Mutating a Minibinder Against a Mitochondrial Translocase Subunit

The target was a mitochondrial import inner membrane translocase subunit from the fish group Clupeocephala, possibly just one domain of it. Its binding site ran along two helices and the loop joining them, mixing hydrophobic and charged side chains.

Target sequence: MDGFDNLSASEKAEATELQRMIAVEQQKAQFQAQVHSFTDVCWDKCVDTPGSKLDYRTETCLVSCVERFIDTTLSITNRFTQMVQKGTQ

The 73-residue starting binder, which served as the first lead: MKKETLRAKISTYRIVMRAMFKRLEEPEYPADFTEDDILKLYIKTLLEEYPEDREEIIEFLKEEGYEKFLKGL

A model of the two together, with the target as the first chain:
């Protein structure tokens, strides 16, 4: 147990699981960053004067704005997923 | 920033987030990633980016029912 590379099979399995959880956390951070980025862009396009409540037309504008940007984000995510799947073989 | 602007920014973020979740119901991200997880991260980001507005952000979160996210302070 005093070796620096002395990891048991159980410890290696725990390290692999930790790396998977880190990758999931990175995906969550990427998604949040995309939400933040879309919010900034769509705010500038759709929100003229902030009031106490966003009206129906502003919400519709925001939803449409998001839909236009989702295709770009999905294209990038799909390419990353395809690259990982190719790497398993 | 003004409370009205902060309220509008959080409301916009929620609308954008919900639109993205509904549009992306395909399994392109972890299925256990919930709206609450994203809002919790956004709240942490707001507190870090606007330290001078911390009290106003906390008061707003209490008004909107996100008080349980503050228990982890």
């Amino acid at each position: 147990m005093d070796g620096f590379d002395n990891l048991s099979a159980s410890e290696k399995a725990e390290a692999t699981e930790l790396q998977r959880m880190i990758a999931v956390e990175q995906q969550k951070a990427q998604f949040q960053a995309q939400v933040h980025s879309f919010t900034d862009v769509c705010w500038d396009k759709c929100v003229d004067t902030p009031g106490s409540k966003l009206d129906y037309r502003t919400e519709t504008c925001l939803v449409s704005c998001v839909e236009r940007f989702i295709d770009t984000t999905l294209s990038i995510t799909n390419r990353f997923t395809q690259m990982v799947q190719k790497g398993t073989q | 920033m003004k409370k009205e602007t902060l309220r509008a920014k959080i409301s916009t973020y929620r609308i954008v987030m919900r639109a993205m979740f509904k549009r992306l119901e395909e399994p392109e991200y972890p299925a256990d990633f919930t709206e609450d997880d994203i809002l919790k991260l956004y709240i942490k980001t707001l507190l870090e980016e606007y330290p001078e507005d911390r009290e106003e952000i906390i008061e707003f979160l209490k008004e909107e029912g996100y008080e349980k996210f503050l228990k982890g302070l």

All structures and outcomes here came from computer prediction, not laboratory measurement. The binder's first helix stretched from target Trp43 past Val35 to Phe31, while its following loop and second helix lay near target Lys28 and Gln32. Mutations always refer to the binder, and its partners are marked as target residues.

The first mutant carried Glu4Asp, in the first helix, where glutamate had grazed target Pro50 and Gly51. It was predicted to match the current lead and was set aside. Aspartate rested on target Gly51 and binder Arg7 met target Ser52, suggesting that this edge accepted either acid.

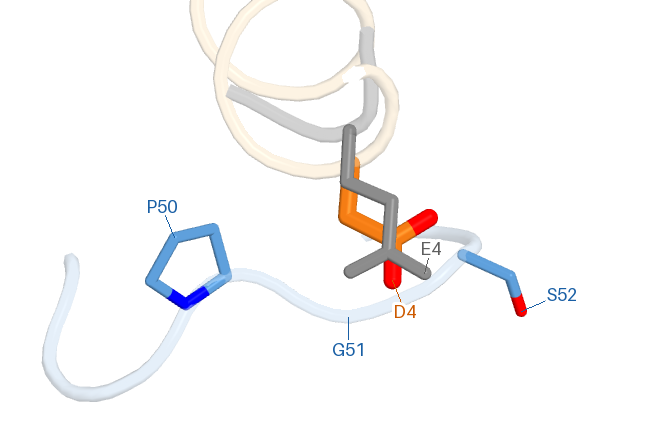
Glu4Asp beside target Pro50, Gly51 and Ser52, with the old side chain gray, the new one orange and target residues blue. Each close-up shows one of several predicted models, with close polar atoms joined by dashes; some don't hold up in repeat predictions, and the text doesn't count them.

Next came Lys9Trp, Thr12Phe, Leu24Phe and Phe33Tyr. Lys9 had touched target Trp43; Thr12, target Thr39, Trp43 and Leu62; Leu24, target Leu74; and Phe33, target Lys28 and Phe31. The result was a loss of predicted affinity, and no reliable complex emerged. Crowding at the enclosed position 12 was one possible cause.

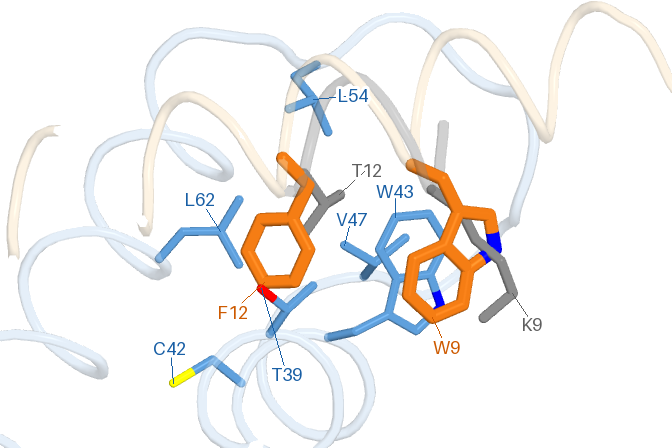
Thr12Phe and Lys9Trp near target Thr39, Trp43 and Leu62.

Another mutant combined Ala19Asn, Arg23Lys, Glu28Leu and Phe33Ile. Ala19 had contacted target Val63 and Val66, Arg23 target Ile70, and Phe33 target Lys28 and Phe31; Glu28 had no lasting partner. Afterward, modelled affinity was about the same, so the lead stood. Asn19 kept only target Val63, Lys23 added a salt bridge to target Asp71, and Ile33 traded target Phe31 for Gln27. Gains and losses may have cancelled.

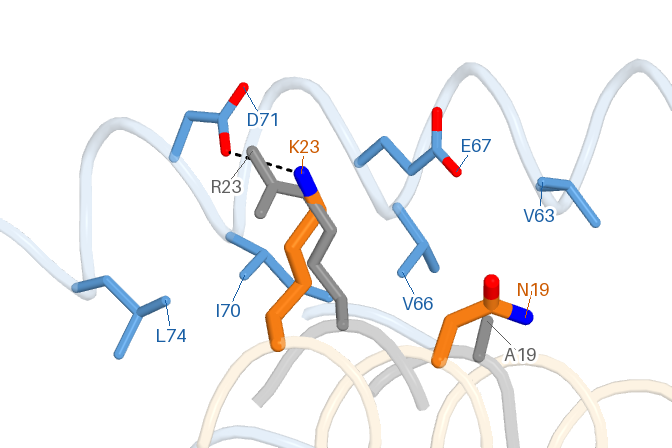
Arg23Lys and Ala19Asn near target Val63, Val66, Ile70 and Asp71.

Tyr13Phe, Arg23Lys, Leu24Phe and Tyr42Lys followed. Tyr13 had lain against target Val35, His36 and Thr39, Arg23 against target Ile70 and Leu24 against target Leu74, while Tyr42 brushed target His36. This binder was predicted to fall far short of the current lead and had no dependable pose. Lys23 had been tolerated before, casting more suspicion on the other three mutations.

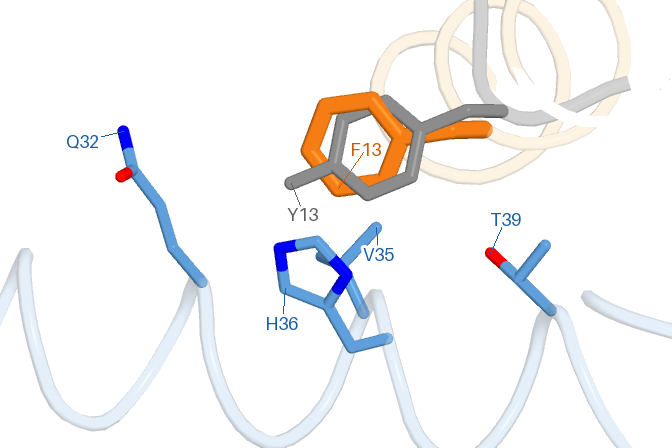
Tyr13Phe beside target Gln32, Val35, His36 and Thr39.

Asp32Glu lengthened a loop residue that had only skimmed target Lys28. It brought a gain in predicted affinity and became the current lead. Glu32 formed a salt bridge with target Arg20 and packed against target Val24, while binder Phe33 reached target Gln27 and binder Ile38 met target Lys28. The extra methylene probably brought the charge within reach of the arginine.

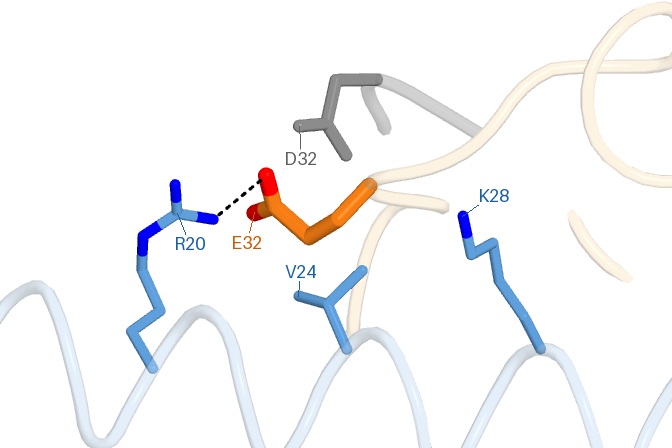
Asp32Glu with target Arg20, Val24 and Lys28.

This lead received Glu4Lys, Tyr13Phe, Phe21Val and Ile38Glu. Glu4 had touched target Gly51; Tyr13, target Val35 and Thr39; Phe21, target Phe31; and Ile38, target Lys28 and Phe31. Computed affinity fell. Lys4 kept its partner, but Phe13 lost target Thr39, Val21 barely reached target Phe31, and Glu38 lay against target Phe31 and Gln32. Binder Leu41 also lost a backbone hydrogen bond to target Gln32. Thinner hydrophobic cover around target Phe31 may have contributed.

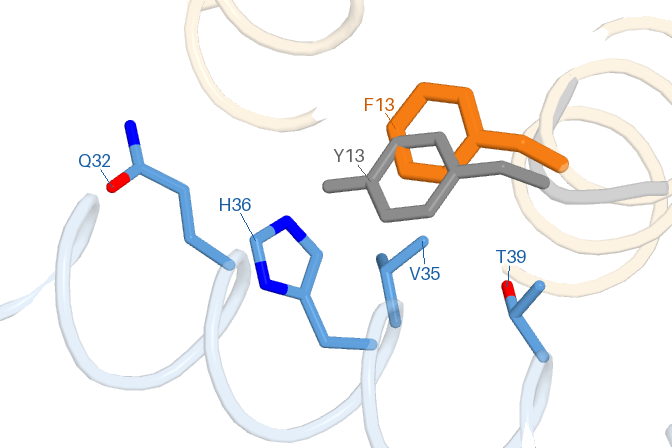
Tyr13Phe near target Val35, His36 and Thr39.

Lys9Met, Ser11Ala, Tyr13Phe and Arg23Leu removed polar groups from the first helix. Lys9 had contacted target Trp43, Ser11 target Leu54, Tyr13 target Val35 and Thr39, and Arg23 target Ile70. The mutant was expected to bind far more weakly than the current lead and could not be placed confidently. The recurrence of Phe13 suggested, without proving, that the tyrosine hydroxyl suited its partly polar surroundings.

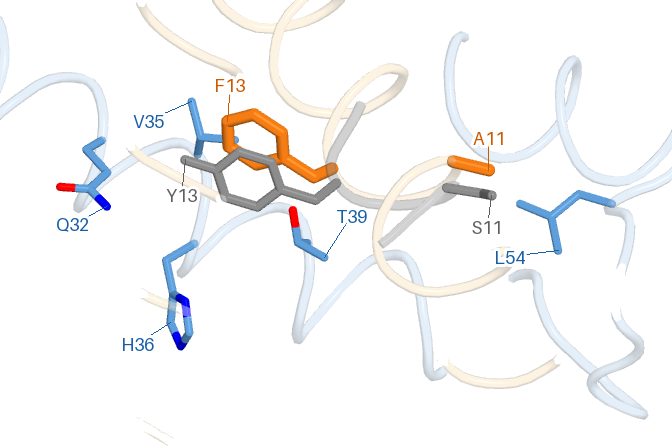
Tyr13Phe and Ser11Ala, overlaid on the earlier design's pose, near target Val35, His36, Thr39 and Leu54.

Leu24Ala, Pro27Glu, Tyr29Ile and Phe69Val came together. In the current lead Leu24 touched target Phe31, and the others had no steady partner. Predicted affinity rose, and all four were carried forward. Only Glu27 reached the target, grazing Leu74, and binder Leu41 lost its backbone hydrogen bond to target Gln32. These contacts did not explain the gain; removing proline may have steadied the end of the first helix.

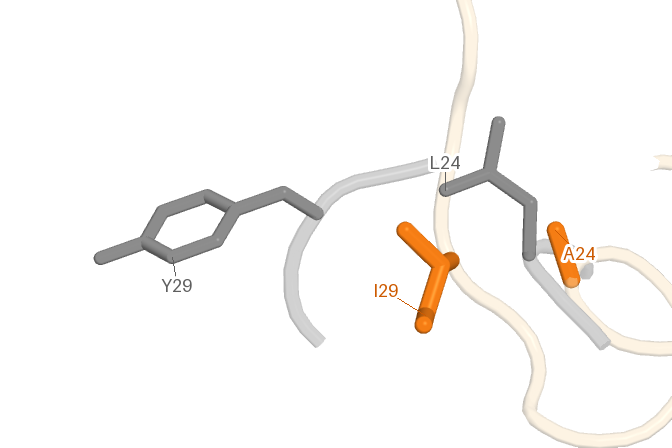
Tyr29Ile and Leu24Ala, with the old binder overlaid on the new pose and no target residue close enough to draw.

Glu28Gly removed a loop side chain with no regular target contact. Modelled affinity was essentially unchanged, and the lead was retained. Gly28 likewise had no partner. Binder Tyr13 and Tyr42 both lost target His36, suggesting that those contacts were dispensable.

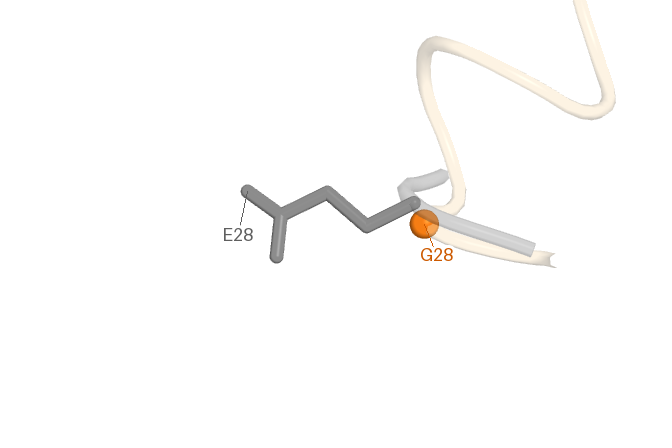
Glu28Gly, with no target residue close enough to draw.

Met17Asn altered a first-helix residue that had packed against target Val35. The mutant was predicted to bind about as well as the current lead, which stayed. Asn17 only brushed target Phe31 and Val35, so methionine's packing apparently contributed little.

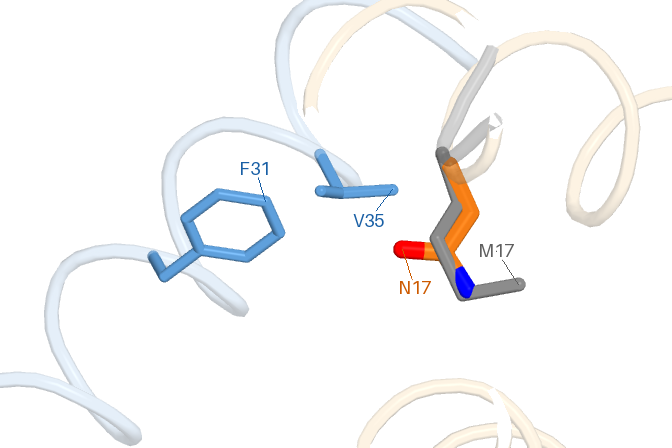
Met17Asn beside target Phe31 and Val35.

Thr5Val, Lys9Gln, Arg18Lys and Leu39Phe were then combined. Thr5 and Lys9 had touched target Trp43, whereas the other two had no steady partner. Predicted affinity stayed level, and none was kept. Val5 shifted to target Pro50, Gln9 retained target Trp43, and Lys18 and Phe39 remained uninvolved. The charge at position 9 seemed unnecessary.

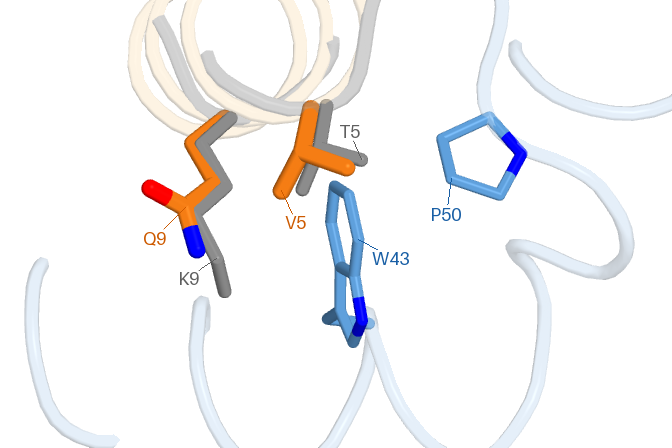
Thr5Val and Lys9Gln near target Trp43 and Pro50.

Glu4Asp, Arg7Gln, Arg23Ala and Ile38Thr shortened four side chains. Glu4 had touched target Gly51, and Arg7 had skimmed target Ser52. Arg23 had packed against target Ile70 and now paired with target Asp71, while Ile38 covered target Lys28 and Phe31. After these mutations, computed affinity was lower. Asp4 and Gln7 contacted the same partners, but Ala23 lost the salt bridge and barely met target Ile70, and Thr38 merely grazed target Gln32. Those losses plausibly outweighed new contacts with target Thr77 and Phe80.

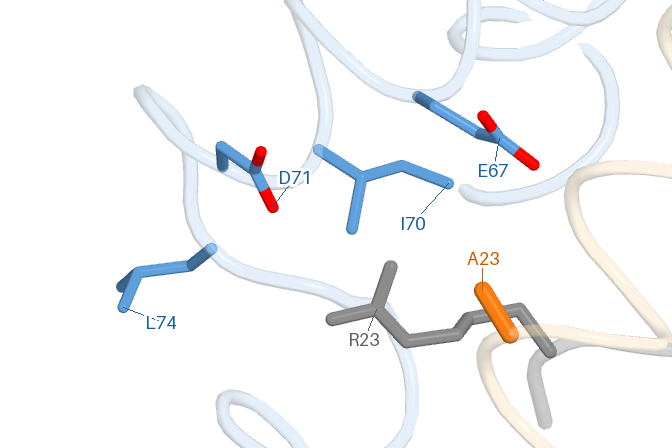
Arg23Ala near target Glu67, Ile70, Asp71 and Leu74.

Thr5Val was then made alone, replacing the threonine against target Trp43. It was predicted to equal the current lead and was not adopted. The similarly shaped valine lightly touched target Trp43 and Pro50, suggesting that the hydroxyl mattered little.

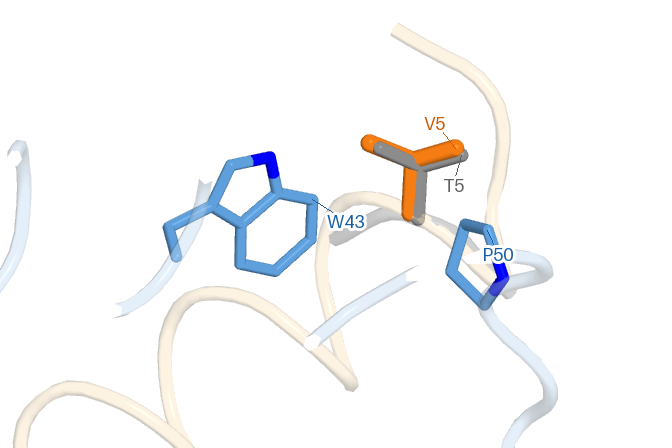
Thr5Val beside target Trp43 and Pro50.

The next mutant held Arg7Gln, Phe21Leu, Arg23Ile and Glu27Leu. Arg7 had brushed target Ser52 and Glu27 target Leu74; Phe21 had contacted target Phe31, and Arg23 target Ile70 and Asp71. Modelled affinity was comparable, leaving the lead in place. Gln7 and Leu21 held their partners, Leu27 had none, and Ile23 packed against target Glu67 and Ile70. Nonpolar packing, or a new contact between binder Asp37 and target Lys28, may have offset the lost salt bridge.

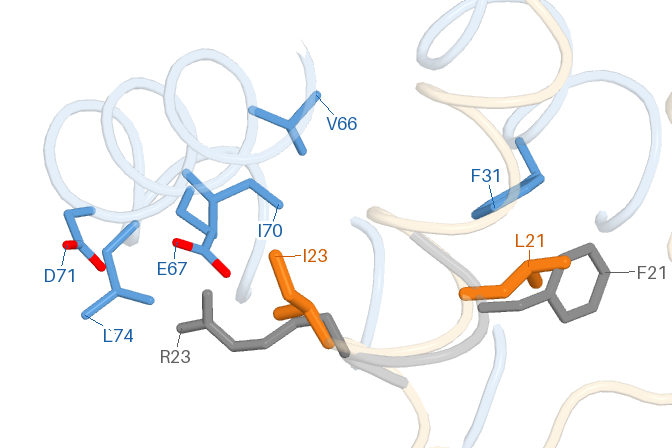
Arg23Ile and Phe21Leu near target Phe31, Glu67, Ile70 and Asp71.

Glu27Pro restored the original residue where glutamate had grazed target Leu74. Predicted affinity dropped. Pro27 made no steady contact, binder Met17 lost target Val35, and binder Ile38 lost target Lys28. Since Leu27 had been tolerated without a partner, the likelier cause was the backbone: proline lacks the amide hydrogen that helices use for hydrogen bonding.

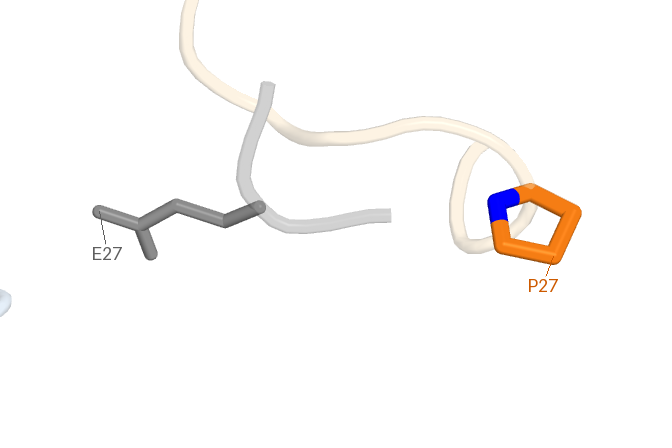
Glu27Pro, with the old binder overlaid on the new pose and no target residue close enough to draw.

Lys9Gly removed a side chain lying against target Trp43. The mutant was expected to bind much like the current lead, which remained. Gly9 scarcely touched the tryptophan, whose other binder neighbors, Thr5, Ala8 and Thr12, presumably sufficed.

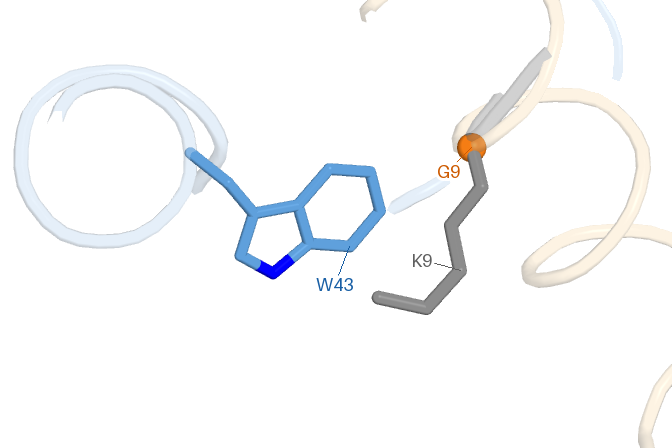
Lys9Gly beside target Trp43.

Glu4Leu, Tyr13Leu, Glu27Arg and Glu32Gln were made together. Glu4 had touched target Gly51; Tyr13, target Val35, His36 and Thr39; and Glu27, faintly, target Leu74. Glu32 had engaged target Arg20 and Val24. A large loss of predicted affinity followed, with no trustworthy pose. Losing the tyrosine or neutralizing the salt bridge could have been responsible, but neither change was isolated.

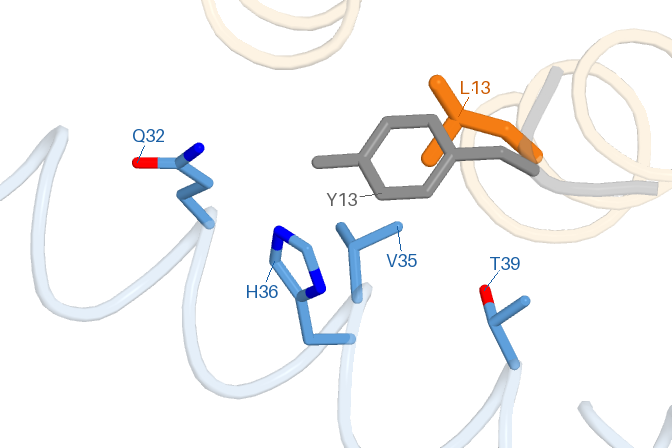
Tyr13Leu, overlaid on the earlier design's pose, near target Gln32, Val35, His36 and Thr39.

Phe33Tyr added a hydroxyl to the loop residue contacting target Gln27, Lys28 and Phe31. Computed affinity held steady, and the mutation was not kept. Tyr33 preserved all three contacts, probably through its ring. A new salt bridge between binder Arg23 and target Glu67 brought no evident benefit.

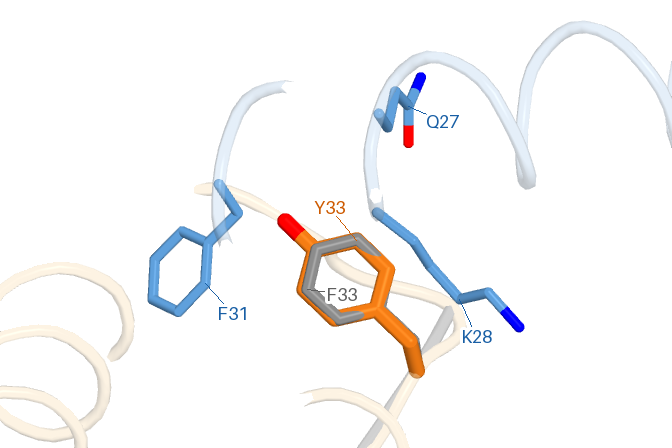
Phe33Tyr with target Gln27, Lys28 and Phe31.

The best design overall therefore carried Leu24Ala, Pro27Glu, Tyr29Ile, Asp32Glu and Phe69Val. It had a confidently modelled interface and was predicted to bind far better than the starting binder.

Final sequence: MKKETLRAKISTYRIVMRAMFKRAEEEEIPAEFTEDDILKLYIKTLLEEYPEDREEIIEFLKEEGYEKVLKGL

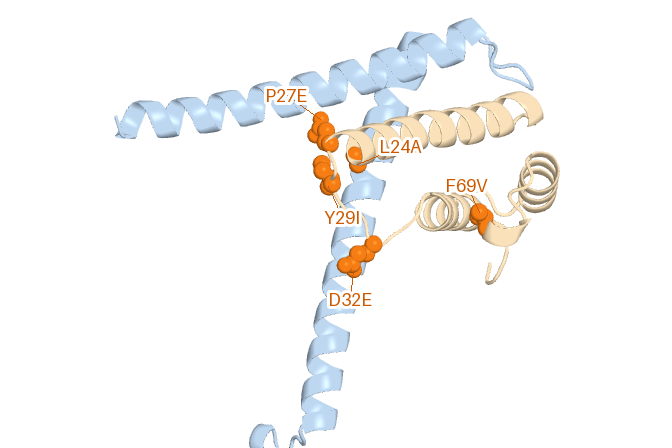
The final complex, with the target pale blue, the binder pale orange and side chains that differ from the start shown as orange spheres.

For this target, the predictions favored a first helix presenting small residues, Ala8 and Thr12, to target Trp43 and hydrophobic ones, Ile15, Val16 and Met20, to target Leu62, Val66 and Phe38, although of these only Thr12 was varied. They favored glutamate at binder position 32, long enough to reach target Arg20, and sizable hydrophobic side chains at 21, 33 and 38 around target Phe31 and Lys28. Position 23 accepted a long basic residue or isoleucine against target Ile70, while positions 4, 5, 9, 17 and 28 tolerated substitution. The predictions argued directly against proline at 27. More tentatively, because the mutations came in groups, they argued against replacing Tyr13, placing phenylalanine at 12 or 24, trimming 23 to alanine, or making 38 polar.